# A nanobody against ribosomal silencing factor RsfS

The nanobody covers a surface of RsfS where a beta sheet meets a helical segment. The helical part offers neighbouring phenylalanines flanked by charged side chains, while the sheet presents aromatic and aliphatic residues alongside acidic ones. All structures here come from modelling, and all effects on binding are calculated from them rather than measured.

Target sequence: MTTTPDTLTPADVARLAVDLAADKLASDIVMLDLRELTVFADYFVVMTADSVRQIEALEEDLSDAMEEAGVARHHREGTPASGWVLLDFADVIVHIFGPEEREFFGLERLWSRAPQVVRIL

Starting binder sequence: QLQLVESGGGLVQAGGSLRLSCTASGSADIMGWFRQGPGKEREFVASIYWDDGDTYYVDSVKGRFTISRDNAKNTLYLQMNSLKSEDTAVYYCAALSIYGGYFRLHWGKGTRVTVSS

Here is the predicted structure of the unmutated complex.
Amino acid sequence: MTTTPDTLTPADVARLAVDLAADKLASDIVMLDLRELTVFADYFVVMTADSVRQIEALEEDLSDAMEEAGVARHHREGTPASGWVLLDFADVIVHIFGPEEREFFGLERLWSRAPQVVRIL
Amino acid sequence: QLQLVESGGGLVQAGGSLRLSCTASGSADIMGWFRQGPGKEREFVASIYWDDGDTYYVDSVKGRFTISRDNAKNTLYLQMNSLKSEDTAVYYCAALSIYGGYFRLHWGKGTRVTVSS
């Protein structure tokens, strides 16, 4: 039940992640619109961090910001040491990659038909 | 639990060739190779999308390495030509499975390639 402006839409949640990633100097930030392609998420937000420490910081800052915004519980996968962390905010999935893991996953190539509604280099 | 078994590593002279194999116990959406040289961090080498065979390579191996697959054998290959001493590394097979919204990254145990001058 959502009836007020204090409830974020999936697009609002994805944009919050983009803005925070940009503010925290993640690189190659992309918001993919999956709504016409899959049922398991509305948006991916994908970003590159240059170090394990930066992945760790982004994960913590994103989780804190979402909690403060009232965005519901999340699932997470991966670890900063592995070079890949996934944060699940239900309709929005955030991927934080090291550079090498970004290349291997190639999510933009895998979902090449998804509109890239935001891109920040 | 997807199992990945690499083979084909060994000692080879510079300028030589070697072919690595990785057999998977089940399906994956993306498979590829990483490597870790002595005293270096692990680096991406090449990947292949299992459905359409589309490939991607790190610049340092383009034109020398070829990734390919055999769907019938569920086997990934890396043909390594014109080998250089900087190609010396443990090579790891990696597979990404995407099922019902879950992402699962699997790793093999690695196979050693040593390129002698």

Numbering runs sequentially along each chain and follows no antibody scheme.

At the start, binder I30, F34, F44, S47, A94 and L105 surround target F104. Binder F103 lies on the sheet, while binder Y49 and Y56 reach target R109. Each step mutates the working design, meaning the best one so far.

## Step 1: L96D and R104N

Binder L96 rests against target F105, and binder R104 forms a salt bridge with target E77. Changing them to aspartate and asparagine decreases predicted affinity, so the starting design stays.

The model gives no reliable placement for this mutant. A carboxylate is probably costly beside a phenyl ring, and neutral asparagine cannot form a salt bridge, so either mutation could be responsible.

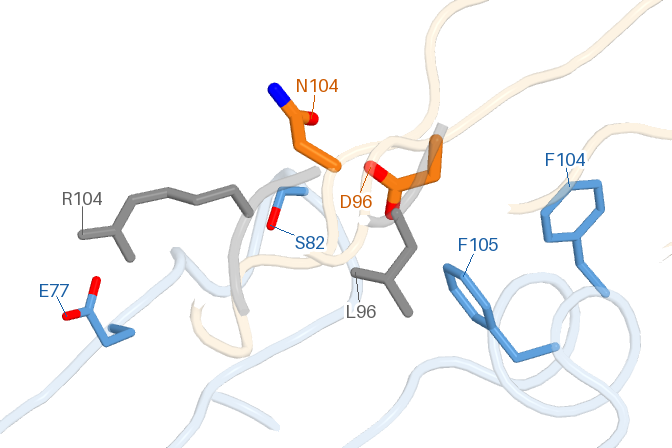
L96D and R104N near target E77, S82, F104 and F105, with old side chains gray, new ones orange and target residues blue. Dashes in these pictures mark polar contacts in a single prediction; the discussion ignores those that don't recur across predictions.

## Step 2: I98E

Binder I98, which only grazes target L110 and W111, becomes glutamate. The calculation disfavors the mutation, and it is dropped.

The new binding geometry is uncertain. Little direct contact is at stake, so the cost may come from bringing a charge near nonpolar side chains.

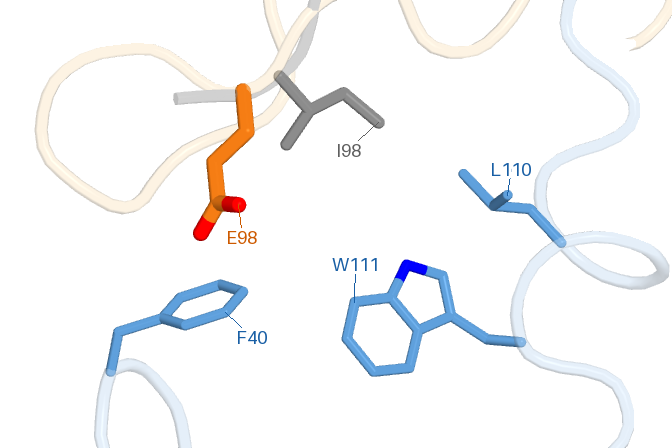
I98E with target F40, L110 and W111.

## Step 3: L105W

Tryptophan replaces binder L105, which sits against target F104 and F105. Predicted affinity decreases, and leucine is kept.

No trustworthy arrangement of the complex emerges. An indole can pack well with phenylalanines, but it may need more room than this site offers.

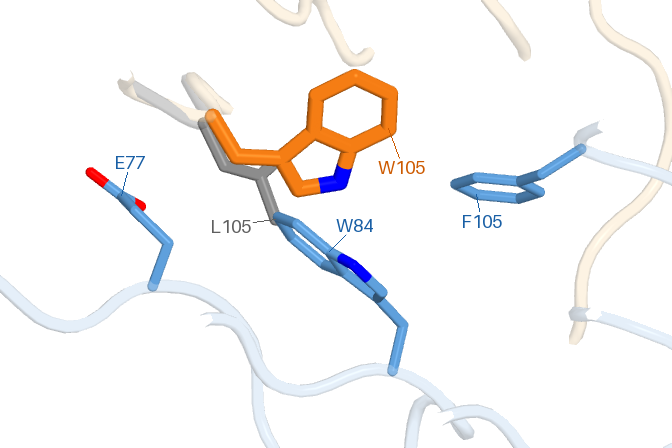
L105W with target E77, W84 and F105, the old binder superimposed on the new pose.

## Step 4: L96F and I98A

This step enlarges binder L96, next to target F105, and trims binder I98, at the edge of target L110 and W111. The pair is disfavored by the calculation and set aside.

The new contacts cannot be read with confidence. A rigid ring may fit poorly at position 96, or alanine may give the binder's loop less support.

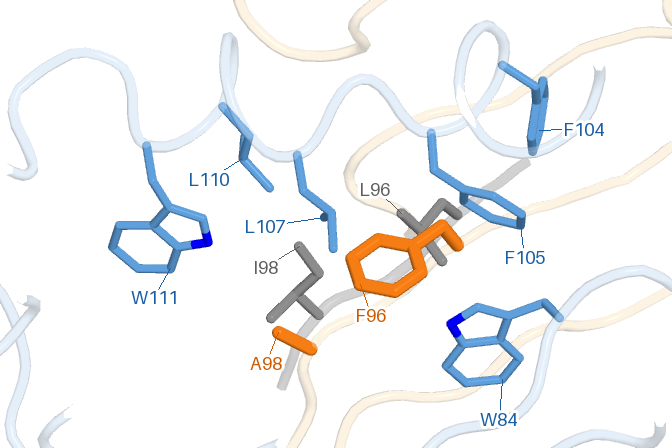
L96F and I98A among target W84, F104, F105, L107, L110 and W111.

## Step 5: Y49D and F103Y

Binder Y49 lies against target R109 and L110, hydrogen bonding to R109 and to the backbone of G106 and L110. Binder F103 contacts target F44, W84, L86, H95 and W111. With aspartate and tyrosine in their places, predicted affinity is essentially unchanged, and neither is adopted.

Binder D49 only brushes target R109. Binder Y103 keeps the sheet contacts, reaches target F105, L107 and L110, and hydrogen bonds to W111, while binder Y102 gains contact with target D88. Gains around position 103 may offset losses at 49, though neither mutation is tested alone.

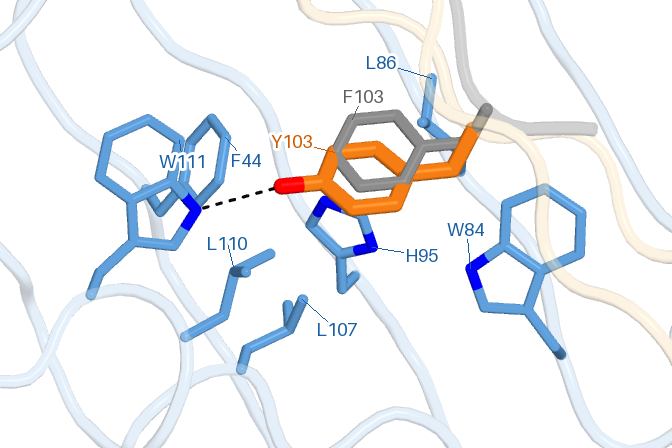
F103Y with target F44, W84, L86, H95, L107, L110 and W111.

## Step 6: S47K and R104Y

Binder S47, touching target F104, becomes lysine, and binder R104, paired with target E77, becomes tyrosine. The calculation disfavors this combination, leaving the working design as it is.

The mutant has no dependable docked position. Lysine plausibly brings unwanted length and charge beside the target ring, and tyrosine lacks the positive charge that complements E77.

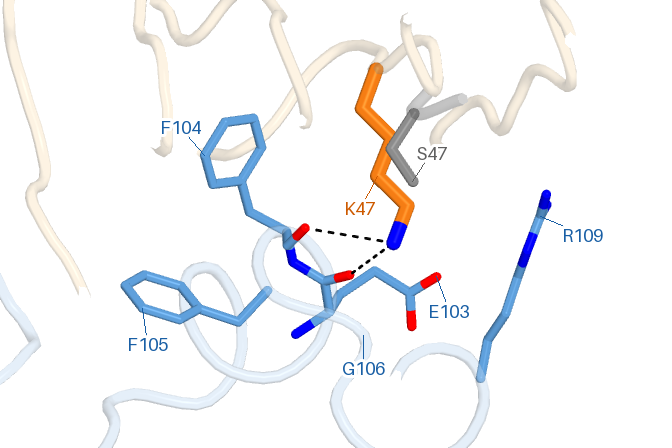
S47K beside target E103, F104, F105, G106 and R109.

## Step 7: L96M

Methionine takes the place of binder L96 against target F105. Predicted affinity decreases, so leucine remains.

The resulting complex is too uncertain to interpret. Since both residues are nonpolar and similar in size, the result suggests that leucine's branched shape matters.

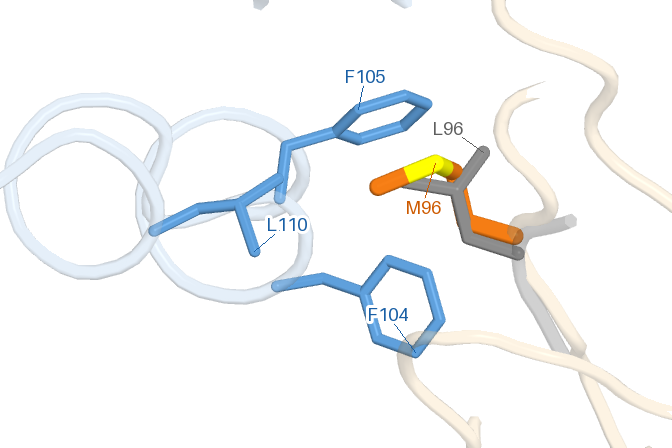
L96M near target F104, F105 and L110.

## Step 8: Y56D and A95W

Binder Y56 hydrogen bonds to target E103 and leans on both E103 and R109, while binder A95 scarcely reaches target F104. Substituting aspartate and tryptophan is disfavored by the calculation, and both are discarded.

The model cannot place this binder with confidence. Aspartate may be repelled by target E103, and tryptophan may crowd its surroundings, but the effects cannot be separated.

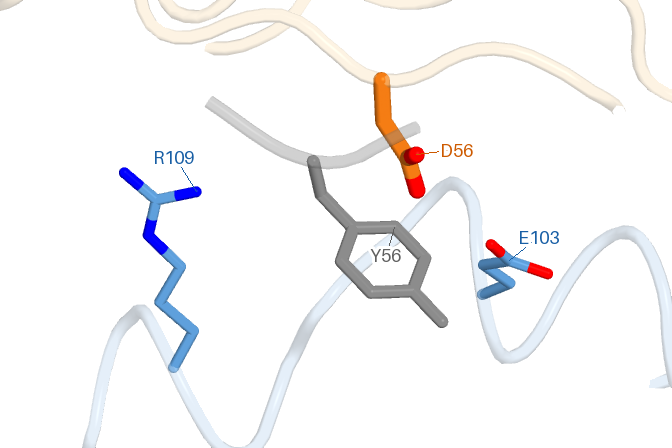
Y56D with target E103 and R109.

## Step 9: Y56H and Y102L

Binder Y56, the partner of target E103 and R109, now becomes histidine. Binder Y102, in marginal contact with target H75, becomes leucine. Predicted affinity increases, and both mutations enter the working design.

Binder H56 retains the hydrogen bond to target E103 and the packing with R109, and binder L102 still only skims target H75. Histidine offers a compact ring that can donate a hydrogen bond to a carboxylate. Still, such similar contacts do not explain the gain or show which mutation supplies it.

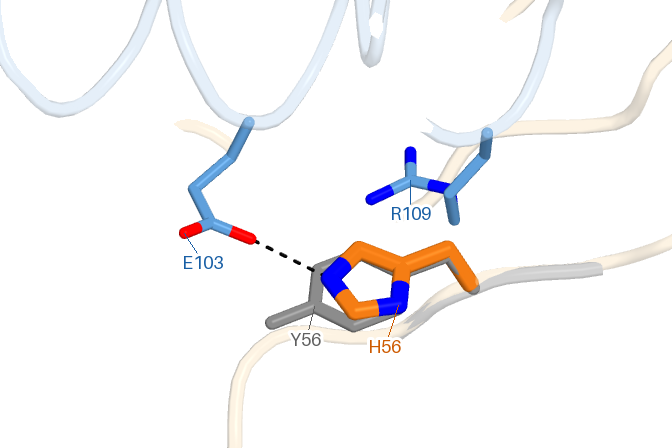
Y56H with target E103 and R109.

## Step 10: Y49R

In the working design, binder Y49 rests on target R109 and hydrogen bonds to it and to the backbone of G106. Arginine here is favored by the calculation and carried forward.

Binder R49 hydrogen bonds to the backbone of target R109 and lies along L110. Placing one arginine near another might seem repulsive, but the long side chain probably lets its tip reach a backbone carbonyl while its methylenes meet the leucine. The aspartate of step 5 has neither that reach nor a side-chain donor.

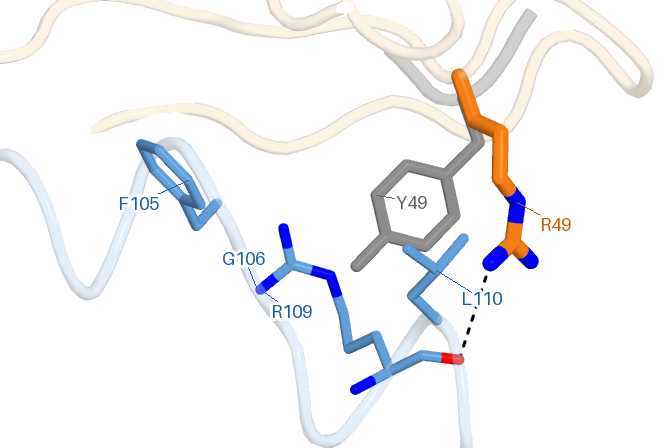
Y49R beside target F105, G106, R109 and L110.

## Step 11: A94Y

The methyl group of binder A94 touches target F104. On mutation to tyrosine, predicted affinity decreases sharply, and alanine stays.

No credible binding mode is found. Alanine probably leaves space for the target's ring, which tyrosine would take up.

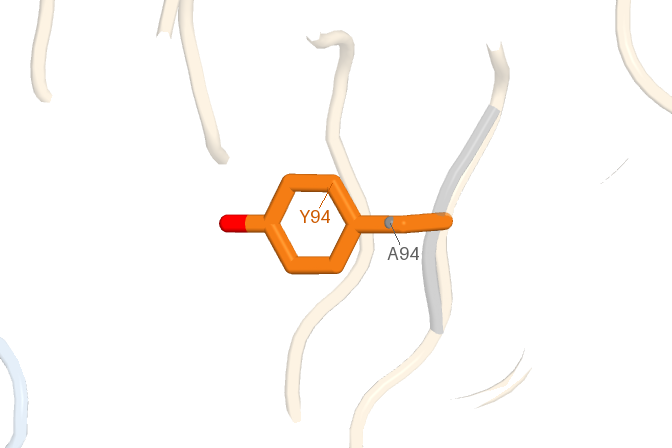
A94Y, with the old binder superimposed on the new pose and no target residue near enough to draw.

## Step 12: A94W

Binder A94, still against target F104, is changed to tryptophan. The calculation strongly disfavors it, and the working design is unchanged.

The placement is again unreliable. Together with tyrosine, this result suggests a size limit at position 94.

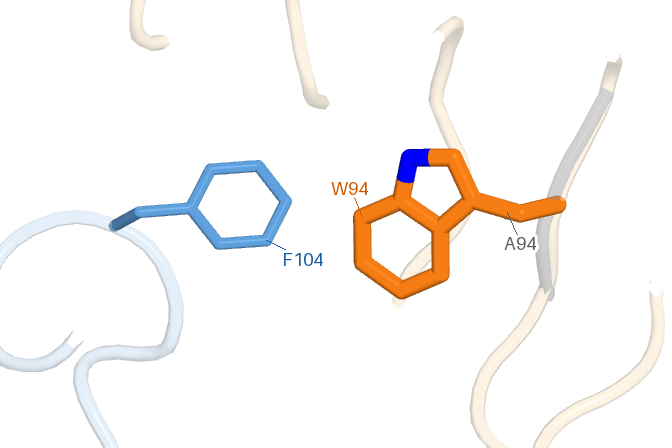
A94W and target F104, with the old binder overlaid on the new pose.

## Step 13: G101N and R104K

Binder G101, which hardly contacts target F40, becomes asparagine, and binder R104, salt-bridged to target E77, becomes lysine. The pair is favored by the calculation and joins the working design.

Binder N101 hydrogen bonds to the backbone of target F40 and packs against F40 and I93. Binder K104 preserves the salt bridge and also lies against target E77. The amide plausibly anchors the binder to a target loop while lysine maintains the charge pairing, and either or both could supply the gain.

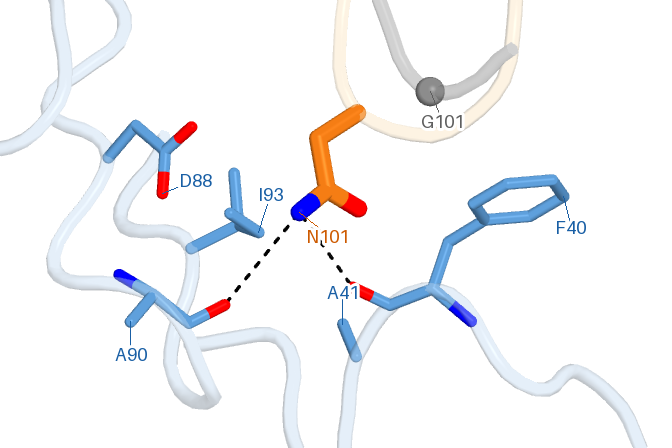
G101N with target F40, A41, D88, A90 and I93.

## Step 14: S47M and L105I

Binder S47 touches target F104, and binder L105 now spans target W84, F104 and F105. With methionine and isoleucine at these positions, predicted affinity decreases greatly, so neither is kept.

The binder shifts to a different pose. Its M47 contacts target F104 and F105, while its I105 leaves those rings and sits against target E77 and W84. Extra bulk at 47 or branching next to the backbone at 105 may disturb the fit.

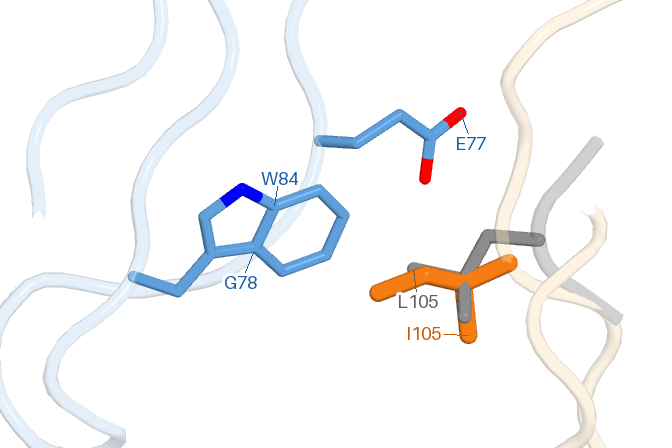
L105I with target E77, G78 and W84, the old binder overlaid on the new pose.

## Step 15: L105T

Binder L105, bridging target W84, F104 and F105, is mutated alone to threonine. This is heavily disfavored by the calculation, and leucine is retained.

Binder T105 reaches only target F105. Elsewhere, binder R42 and N101 lose their hydrogen bonds to the backbone of target S82 and F40, respectively, and binder K104 loses its packing against target E77. A shorter, more polar side chain apparently cannot span the aromatic cluster, which may loosen the wider interface.

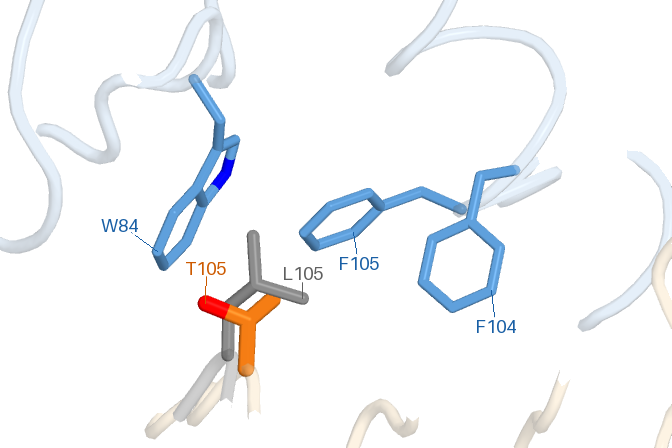
L105T near target W84, F104 and F105.

## Step 16: L96Y

Tyrosine replaces binder L96, which by now contacts both target F104 and F105. A large decrease in predicted affinity follows, and the mutation is rejected.

The model settles on no convincing complex. A bulky ring with a polar tip probably fits this site poorly. Every variant carrying aspartate, phenylalanine, methionine or tyrosine here is disfavored, consistent with a preference for leucine's shape.

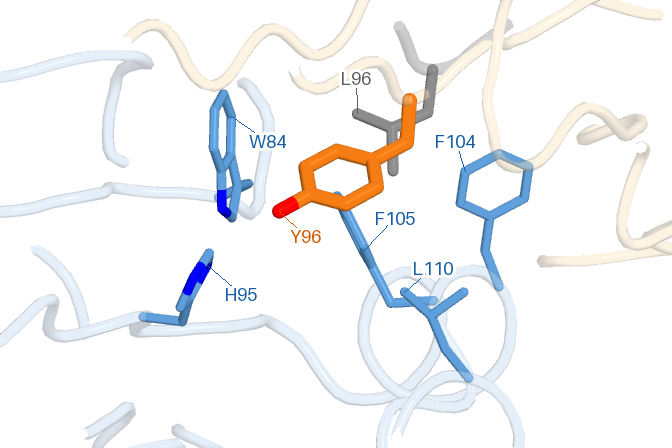
L96Y among target W84, H95, F104, F105 and L110.

## The final design

The best design is the one from step 13, carrying Y49R, Y56H, G101N, Y102L and R104K. The calculation strongly favors it over the start, and its interface is modelled with confidence.

Final binder sequence: QLQLVESGGGLVQAGGSLRLSCTASGSADIMGWFRQGPGKEREFVASIRWDDGDTHYVDSVKGRFTISRDNAKNTLYLQMNSLKSEDTAVYYCAALSIYGNLFKLHWGKGTRVTVSS

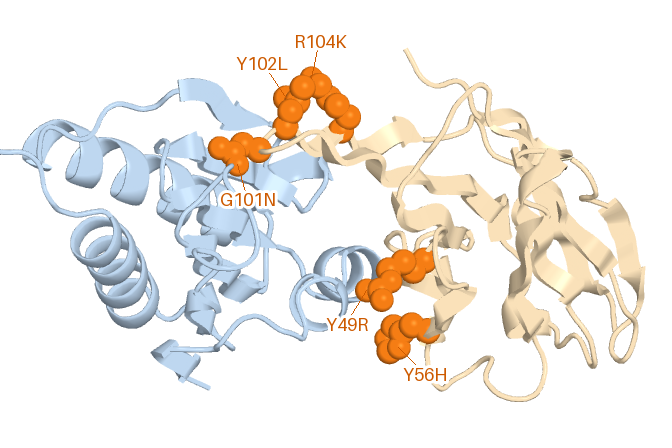
The whole final complex, with the target pale blue, the binder pale orange and side chains that differ from the start as orange spheres.

## What RsfS wants from a binder

The predictions favor a closely fitted, mostly nonpolar cradle for target F104 and F105, built from binder I30, F34, F44, S47, A94, L96 and L105. They prefer a small side chain at 94 and leucine at 96 and 105. Serine also seems suitable at 47, although it is only changed alongside other mutations. Nearby, an aromatic residue at binder 103 covers target F44, W84, L86 and H95.

Around this core, the favored design supplies hydrogen bond donors and positive charges. Binder R49 reaches the backbone of target R109, binder H56 pairs with target E103, and binder N101 meets the backbone of target F40. Binder K104 and R42 form salt bridges with target E77 and E101, respectively. Of the retained mutations, only Y49R is shown to increase predicted affinity on its own.

The predictions argue against large rings at binder 94, 96 and 105, against methionine at 96 or threonine at 105, and against glutamate at 98. Paired mutations also suggest, less firmly, avoiding an acid at 56 and the loss of positive charge at 104.